Researcher: The target is tRNA threonylcarbamoyladenosine biosynthesis protein TsaE from Bacteroidia: MGDGTVFALYGDMGVGKTTLIKAICKELGVEETVTSPTFAIVNEYSLPDGAPVYHFDCYRVEKLEELVDLGFEEYVYSDALCFIEWPELVEPLLPEGTVKVTIRGRDNGSRVVDINR

The starting nanobody is: QVQLVESGGRLVQTGGSLRLSCAASGDTFGILRMGWFRQAPGKEREFVAAIIWFNGRTYYADSVAGRFTISRDNAKNTVALQMNSLKPEDTAIYYCAASAISSEAPVTRYWGQGTQVTVSS

Co-folded model of the target and the binder:
């Protein structure tokens, strides 16, 4: 875990992106129910000290301008912990140092997680 | 896979100070928090201190609060435990621990081999 607070999660539908986000949030003390905000685009949770955690799901976003209009850059440059599912469209807006997490499923039900910068 | 190596454990007198260090290597980009546990002879391993990696927030067991300080050093992959006002009750093997993202489970905890701290009367 370097300096980055922004995590971009890549992988197919159902591969475990939201499950990983839930586990990380639980480890860090988030008490809210963590679910993918596919329709709302972004959910906000709280760390125990009150600091925000932002959880994006870009699956239904059709144009980059929708994220610009939402103020996406304000979130990812806020020093808050950010998780972004389906980040492909939003890649031009990601800060340098974004942690890229790729999850690939295997036929036997296991998965491979690669973490890069 | 994260590897943790502790250093700095030794014999000190009551009231003395000691600094422990833990270096993390391997897949360190996935580290979520690091910390210290300790185990005295015949007792269960107990939490001592932790630091949340991305924001630096710290947590302490009541028994060490105000005497011990956990910090992340300039290398970013190393944590330190500054132990002041040491008591005989602090005698234990001190273990570095890290929680990290892993392929085998969403989050896995890793342990170092331990470093002995002995506080004499």
């Amino acid at each position: 875990m370097g300096d980055g607070t922004v995590f971009a999660l890549y992988g197919d539908m159902g591969v475990g992106k939201t499950t990983l986000i839930k586990a990380i949030c639980k480890e860090l003390g988030v008490e809210e129910t963590v679910t993918s905000p596919t329709f709302a685009i972004v959910n906000e949770y709280s760390l125990p000290d009150g600091a925000p955690v932002y959880h994006f799901d870009c699956y239904r976003v059709e144009k980059l301008e929708e994220l610009v209009d939402l103020g996406f850059e304000e979130y990812v440059y806020s020093d808050a912990l950010c998780f972004i599912e389906w980040p492909e469209l939003v890649e031009p807006l990601l800060p340098e140092g974004t942690v890229k997490v790729t999850i690939r499923g295997r036929d036997n039900g296991s998965r491979v997680v690669d973490i890069n910068r | 896979q994260v590897q943790l190596v502790e250093s700095g454990g030794r014999l000190v007198q009551t009231g003395g100070s000691l600094r422990l260090s833990c270096a993390a290597s391997g897949d360190t980009f996935g580290i979520l928090r690091m910390g210290w546990f300790r185990q005295a002879p015949g007792k269960e391993r107990e939490f001592v201190a932790a630091i949340i990696w991305f924001n630096g927030r710290t947590y302490y067991a009541d028994s060490v609060a105000g005497r011990f300080t956990i910090s992340r050093d300039n290398a970013k992959n190393t944590v330190a435990l500054q132990m002041n006002s040491l008591k005989p009750e602090d005698t234990a093997i001190y273990y570095c621990a890290a929680s990290a993202i892993s392929s085998e489970a969403p989050v896995t905890r890793y342990w170092g081999q331990g470093t002995q701290v002995t506080v004499s009367s």

Modeller: All structures and outcomes here are computed predictions, not measurements.

Researcher: Numbering each chain sequentially, the first step changes binder Leu32 to Arg, Trp53 to Arg and Ser103 to Pro. On the target, the leucine touches Ile24 and Glu27, the tryptophan touches Met1, and the serine hydrogen-bonds to Val113's backbone. Improvement or regression?

Modeller: A large predicted regression, with no reliable binding pose. Charge beside nonpolar residues may be costly, and proline lacks serine's hydrogen-bond donors.

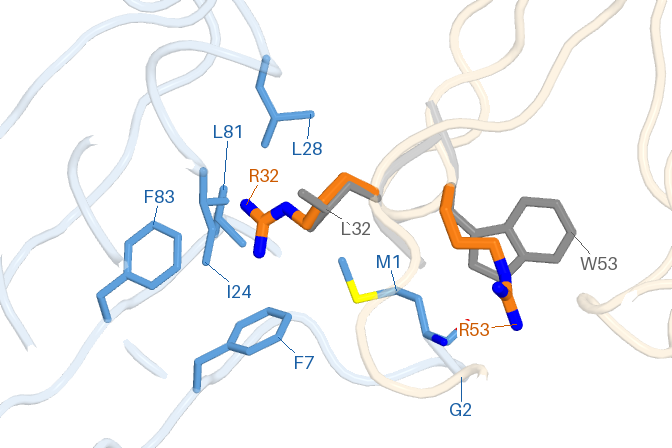
Leu32 to Arg and Trp53 to Arg are overlaid on the earlier pose near target Met1 and Ile24, with old side chains gray, new ones orange and target residues blue. Here and below, any dashes link polar atoms that lie close in one sampled model; the description keeps to bonds found in a majority of the models.

Researcher: What's the likely effect of Phe29 to Gly, Ile31 to Leu and Phe54 to Ser? Phe29 rests against target Arg117, Ile31 grazes Met1, and Phe54 covers Thr5, Leu47 and Leu81.

Modeller: Likely a gain in binding, and this becomes the parent sequence. The backbones of Gly29 and Leu31 hydrogen-bond to target Arg117, while Ser54 meets Phe7. Binder Arg33 and Ile52 add contacts with target Glu27 and Leu47, respectively. Removing the rings may let the loops settle closer.

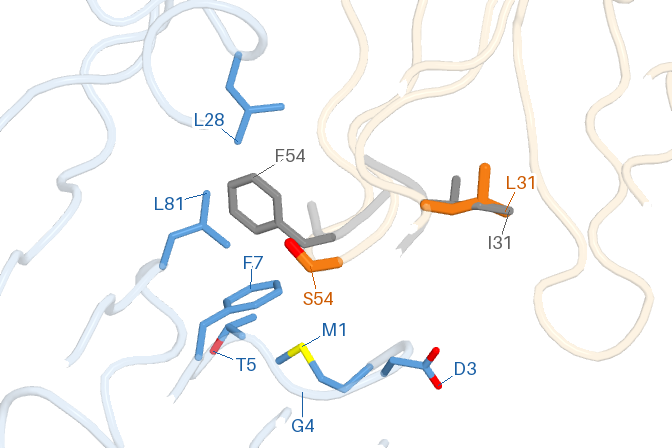
Phe54 to Ser and Ile31 to Leu appear with target Met1, Thr5 and Phe7.

Researcher: Are Leu32 to Lys, Asn55 to Ser, Tyr59 to Leu and Ile101 to Gln likely to strengthen binding? Leu32 touches target Ile24; Asn55 skims Thr5, Leu47 and Leu81; Tyr59 meets Pro48 and Asp49; and Ile101 nestles among Leu20, Ile24 and Ile115.

Modeller: No, they probably weaken it greatly. No convincing complex emerges, perhaps because polar side chains at 32 and 101 would face a hydrophobic patch.

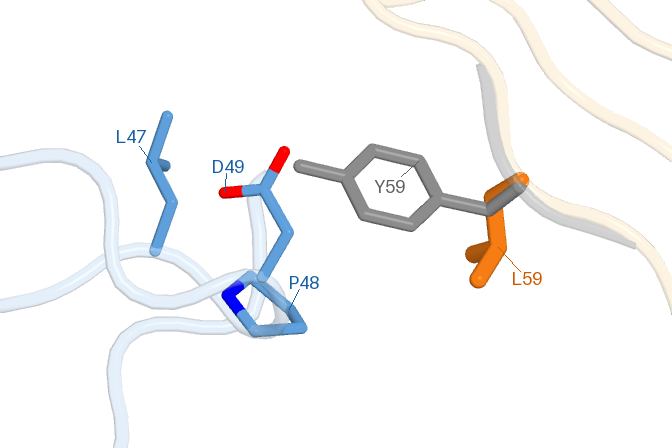
Tyr59 to Leu is overlaid on the parent pose beside target Pro48 and Asp49.

Researcher: Gly29 to Tyr alters the residue bonded to target Arg117, and Asn55 to Phe the one skimming Thr5, Leu47 and Leu81. Better or worse?

Modeller: It is predicted to be far worse. Phe55 sits against those residues, but Tyr29 contacts Arg117 without the backbone hydrogen bond, and Ser54 leaves target Phe7. The rings may displace the loops.

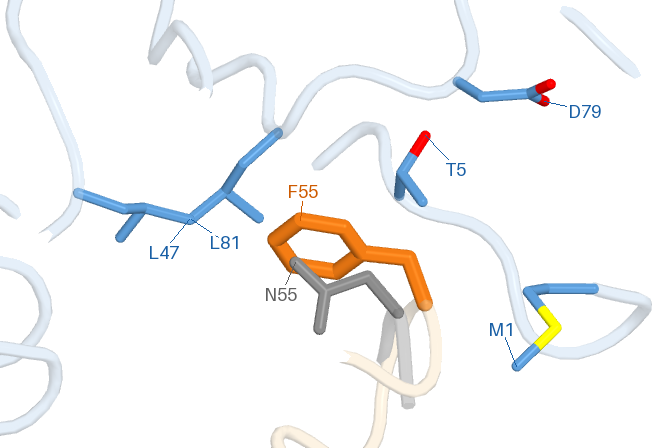
Asn55 to Phe appears with target Thr5, Leu47 and Leu81.

Researcher: What should Leu32 to Lys, Tyr59 to Phe and Pro106 to Glu do? Leu32 contacts target Ile24, Tyr59 meets Pro48 and Asp49, and Pro106 lies against Leu20 and Ala23.

Modeller: Likely a large loss, without a dependable pose. Both new charges would approach a nonpolar helix face, which probably cannot repay their loss of water.

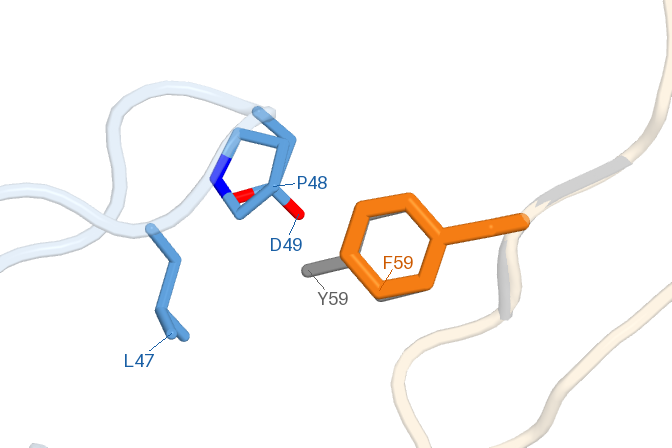
Tyr59 to Phe is superimposed on the parent pose near target Pro48 and Asp49.

Researcher: Would Arg57 to Asn, Ser102 to Asp and Ala105 to Gln help? Arg57 forms a salt bridge with target Asp49 and touches Ala51. The others brush Val113 and Arg111, respectively.

Modeller: No, much weaker binding is expected. Asn57 offers Asp49 only a hydrogen bond, Asp102 stays peripheral, and Gln105 has no steady partner. Binder Ser103 also loses its bond to target Val113, so several anchors may loosen together.

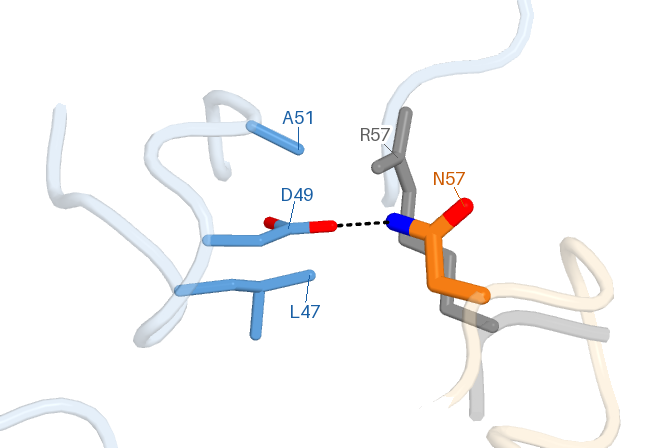
Arg57 to Asn appears with target Asp49 and Ala51.

Researcher: Take Gly29 to Leu, Leu32 to Trp, Ile101 to Trp and Ser103 to Leu. Gly29 and Ser103 bond to target Arg117 and Val113, while Leu32 and Ile101 share the patch around Ile24. Improvement or regression?

Modeller: A severe predicted regression, with no trustworthy placement. The tryptophans may overcrowd a patch fitted by smaller, branched side chains.

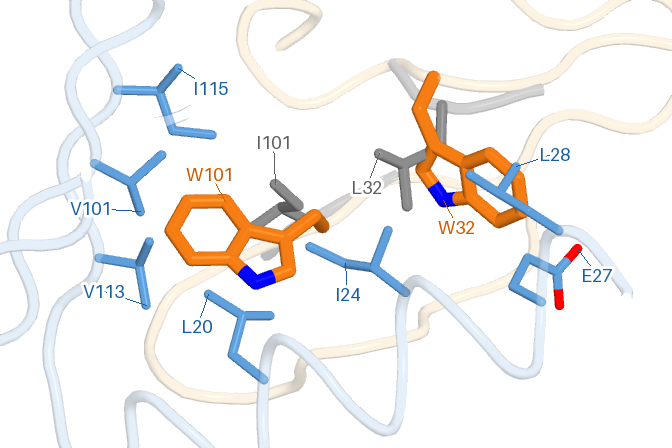
Ile101 to Trp and Leu32 to Trp are overlaid on the parent pose near target Leu20, Ile24 and Ile115.

Researcher: What's the likely effect of Ile52 to Arg, Tyr59 to His and Val107 to Leu? Ile52 touches target Leu28 and Leu47, Tyr59 meets Pro48 and Asp49, and Val107 rests on Ala23, Ile24 and Glu27.

Modeller: A large predicted loss, and the pose is uncertain. Arginine would bring charge between leucines, and Leu107 may crowd the target helix.

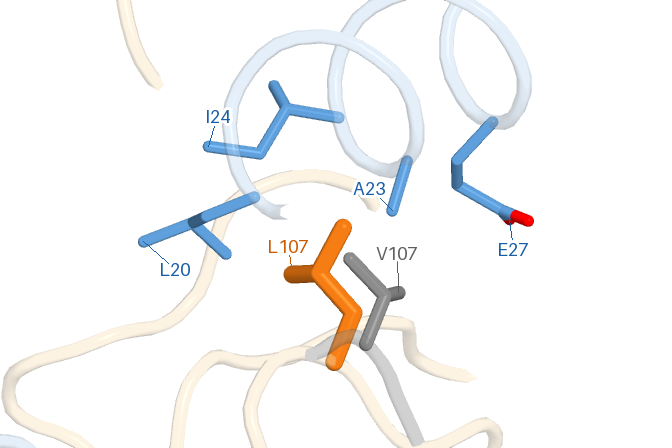
Val107 to Leu is superimposed on the parent pose beside target Ala23, Ile24 and Glu27.

Researcher: Are Ile101 to Arg and Pro106 to Val likely to strengthen binding? Both original residues touch target Leu20, with Ile101 also reaching Ile24 and Ile115, and Pro106 reaching Ala23.

Modeller: No, predicted binding is far weaker, with no settled pose. Burying arginine among hydrophobic residues may be costly, though the replacements aren't separated.

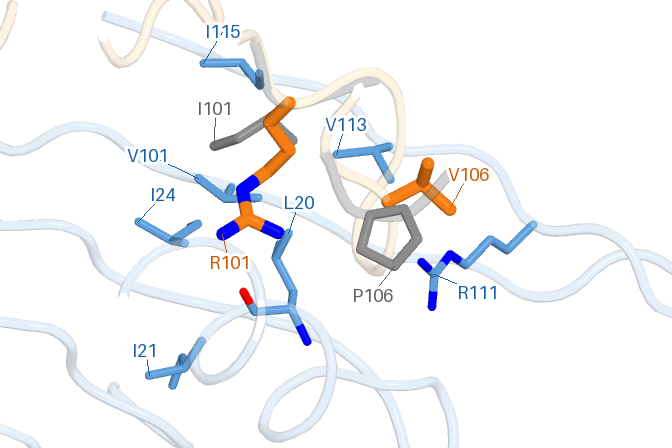
Ile101 to Arg and Pro106 to Val are overlaid on the parent pose near target Leu20, Ile24 and Ile115.

Researcher: Is Ser102 to Thr with Pro106 to Thr an improvement or a regression? Ser102 grazes target Val113, and Pro106 contacts Leu20 and Ala23.

Modeller: A predicted improvement, giving the new parent sequence. Neither threonine makes much contact, but binder Ser103 now bonds backbone to backbone with target Val113, and Ser54 gains target Thr5. Removing proline's constraint may help the loop align with the target strand.

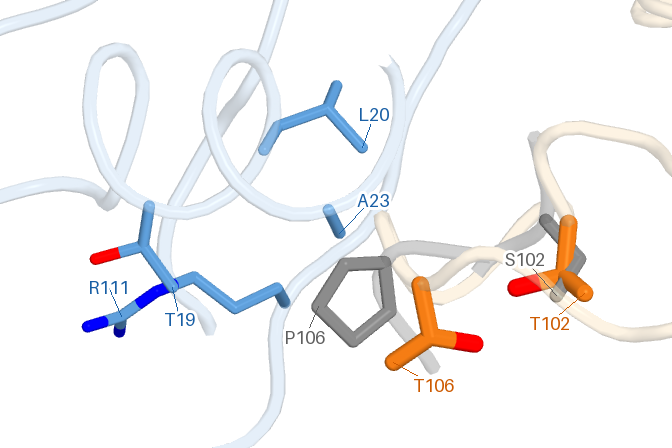
Pro106 to Thr and Ser102 to Thr appear with target Leu20, Ala23 and Arg111.

Researcher: What follows from Gly29 to Trp and Ile101 to Tyr? The glycine bonds to target Arg117, and the isoleucine sits among Leu20, Ile24 and Ile115.

Modeller: Likely a large loss, with no credible complex. Aromatic rings may fit poorly at either site.

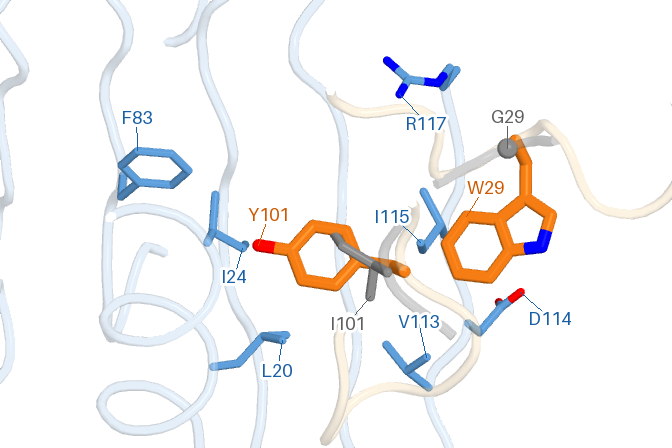
Ile101 to Tyr and Gly29 to Trp are overlaid on the parent pose near target Ile24, Ile115 and Arg117.

Researcher: Would Tyr59 to Phe and Ser99 to Arg help? Tyr59 contacts target Pro48 and Asp49, and Ser99 hydrogen-bonds to Glu27.

Modeller: No, predicted binding falls sharply, leaving the pose unresolved. Arginine complements glutamate's charge but may be too long for serine's place.

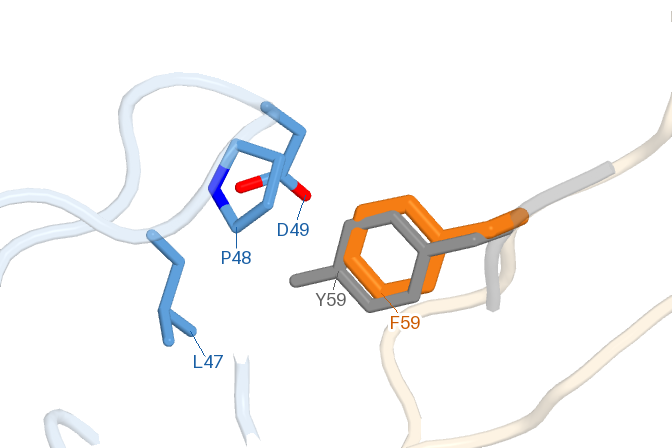
Tyr59 to Phe appears with target Pro48 and Asp49.

Researcher: Consider Arg33 to Gln and Ile52 to Leu. Arg33 forms a salt bridge with target Glu27 and bonds to its backbone, Ile52 touches Leu47, and both meet Leu28. Better or worse?

Modeller: Worse, by prediction. Both keep only Leu28, and binder Tyr59 loses target Pro48. Lost charge pairing and altered branching may each contribute.

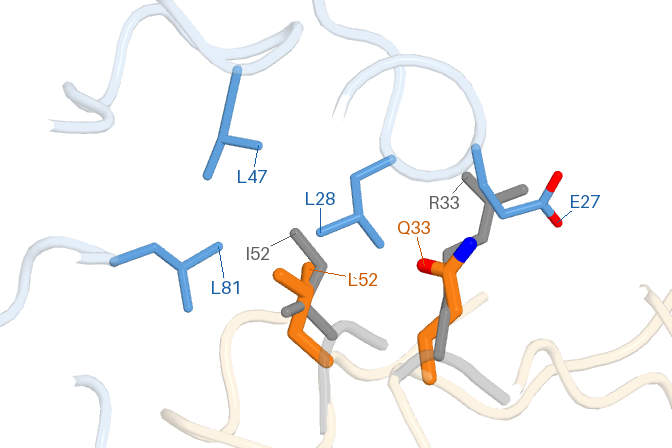
Arg33 to Gln and Ile52 to Leu appear with target Glu27, Leu28 and Leu47.

Researcher: What's the likely effect of Gly29 to Ala, Gly30 to Trp and Arg33 to His? Gly29 bonds to target Arg117, Gly30 brushes Ile115 and Arg117, and Arg33 engages Glu27 and Leu28.

Modeller: Likely a large loss. Ala29 keeps its bond, Trp30 meets Ile115, and His33 hydrogen-bonds to Glu27 without the salt bridge. That may matter, but the contacts don't explain so steep a drop.

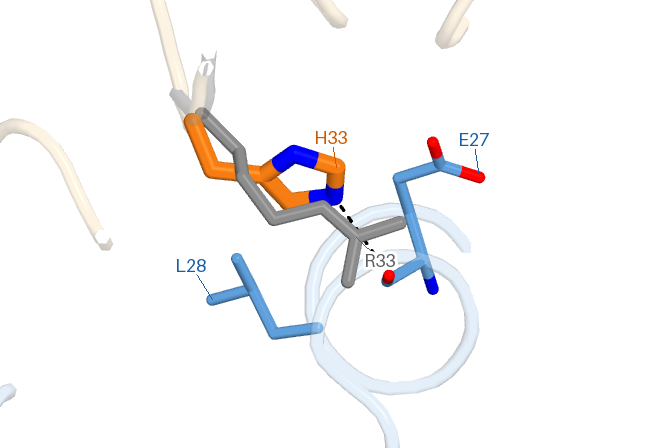
Arg33 to His appears with target Glu27 and Leu28.

Researcher: Would Ser103 to Trp and Val107 to Leu help? Ser103 bonds backbone to backbone with target Val113, and Val107 lies against target Ala23, Ile24 and Glu27.

Modeller: No, much weaker binding is predicted, and no reliable pose emerges. The bulkier side chains may push the loop away from the target's strand and helix.

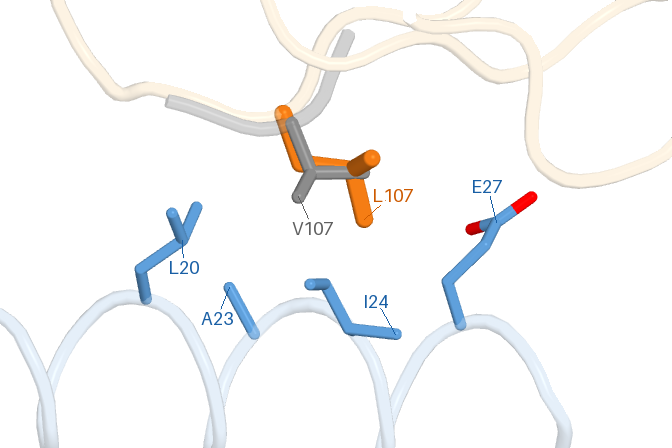
Val107 to Leu appears with target Ala23, Ile24 and Glu27.

Researcher: Are Gly29 to Arg, Gly30 to Gln, Ser54 to Met and Tyr59 to Leu likely to strengthen binding? Gly29 bonds to target Arg117, Gly30 skims Ile115 and Arg117, Ser54 touches Thr5 and Phe7, and Tyr59 meets Pro48 and Asp49.

Modeller: Yes, a gain is predicted, and all are kept. Arg29 retains the backbone bond, lies along target Ile115 and bonds to Val113's backbone. Gln30 touches target Phe7 and bonds to Arg117, Met54 reaches Phe7, Leu28 and Leu81, and Leu59 keeps Pro48. Binder Arg72 also picks up target Met1. Long, flexible side chains may fill space that rigid rings fit poorly.

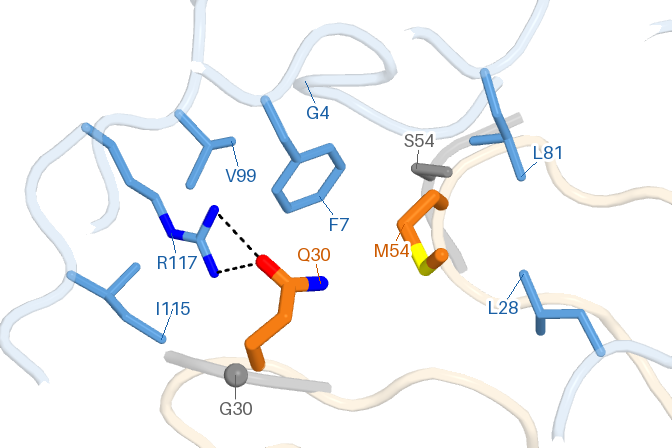
Ser54 to Met and Gly30 to Gln appear with target Phe7, Leu28, Leu81 and Arg117.

Researcher: Which design is best overall?

Modeller: That one, with a confidently modelled interface and far better predicted binding than the start: QVQLVESGGRLVQTGGSLRLSCAASGDTRQLLRMGWFRQAPGKEREFVAAIIWMNGRTLYADSVAGRFTISRDNAKNTVALQMNSLKPEDTAIYYCAASAITSEATVTRYWGQGTQVTVSS

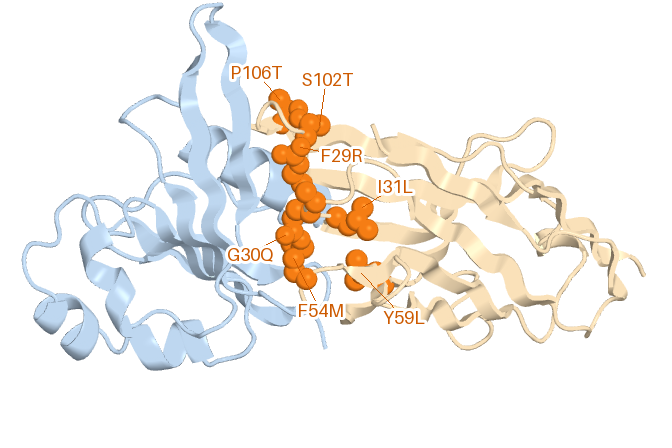
The final complex shows the target in pale blue, the binder in pale orange and side chains changed from the start as orange spheres.

Researcher: What does this target want from a binder?

Modeller: Replacements come in groups, so individual preferences are inferred. The predictions favor medium-sized hydrophobic residues, binder Leu32, Ile52, Ile101 and Val107, against the target helix from Leu20 to Leu28. Around them, they favor binder Arg33 and a small Ser99 at target Glu27, Arg57 paired with target Asp49, and backbone hydrogen bonds from positions 29 and 103 to target Arg117 and Val113. Flexible Arg29, Gln30 and Met54 extend the interface. The predictions disfavor charge or large rings on the hydrophobic patch, aromatics at 29, and giving up the arginines at 33 and 57.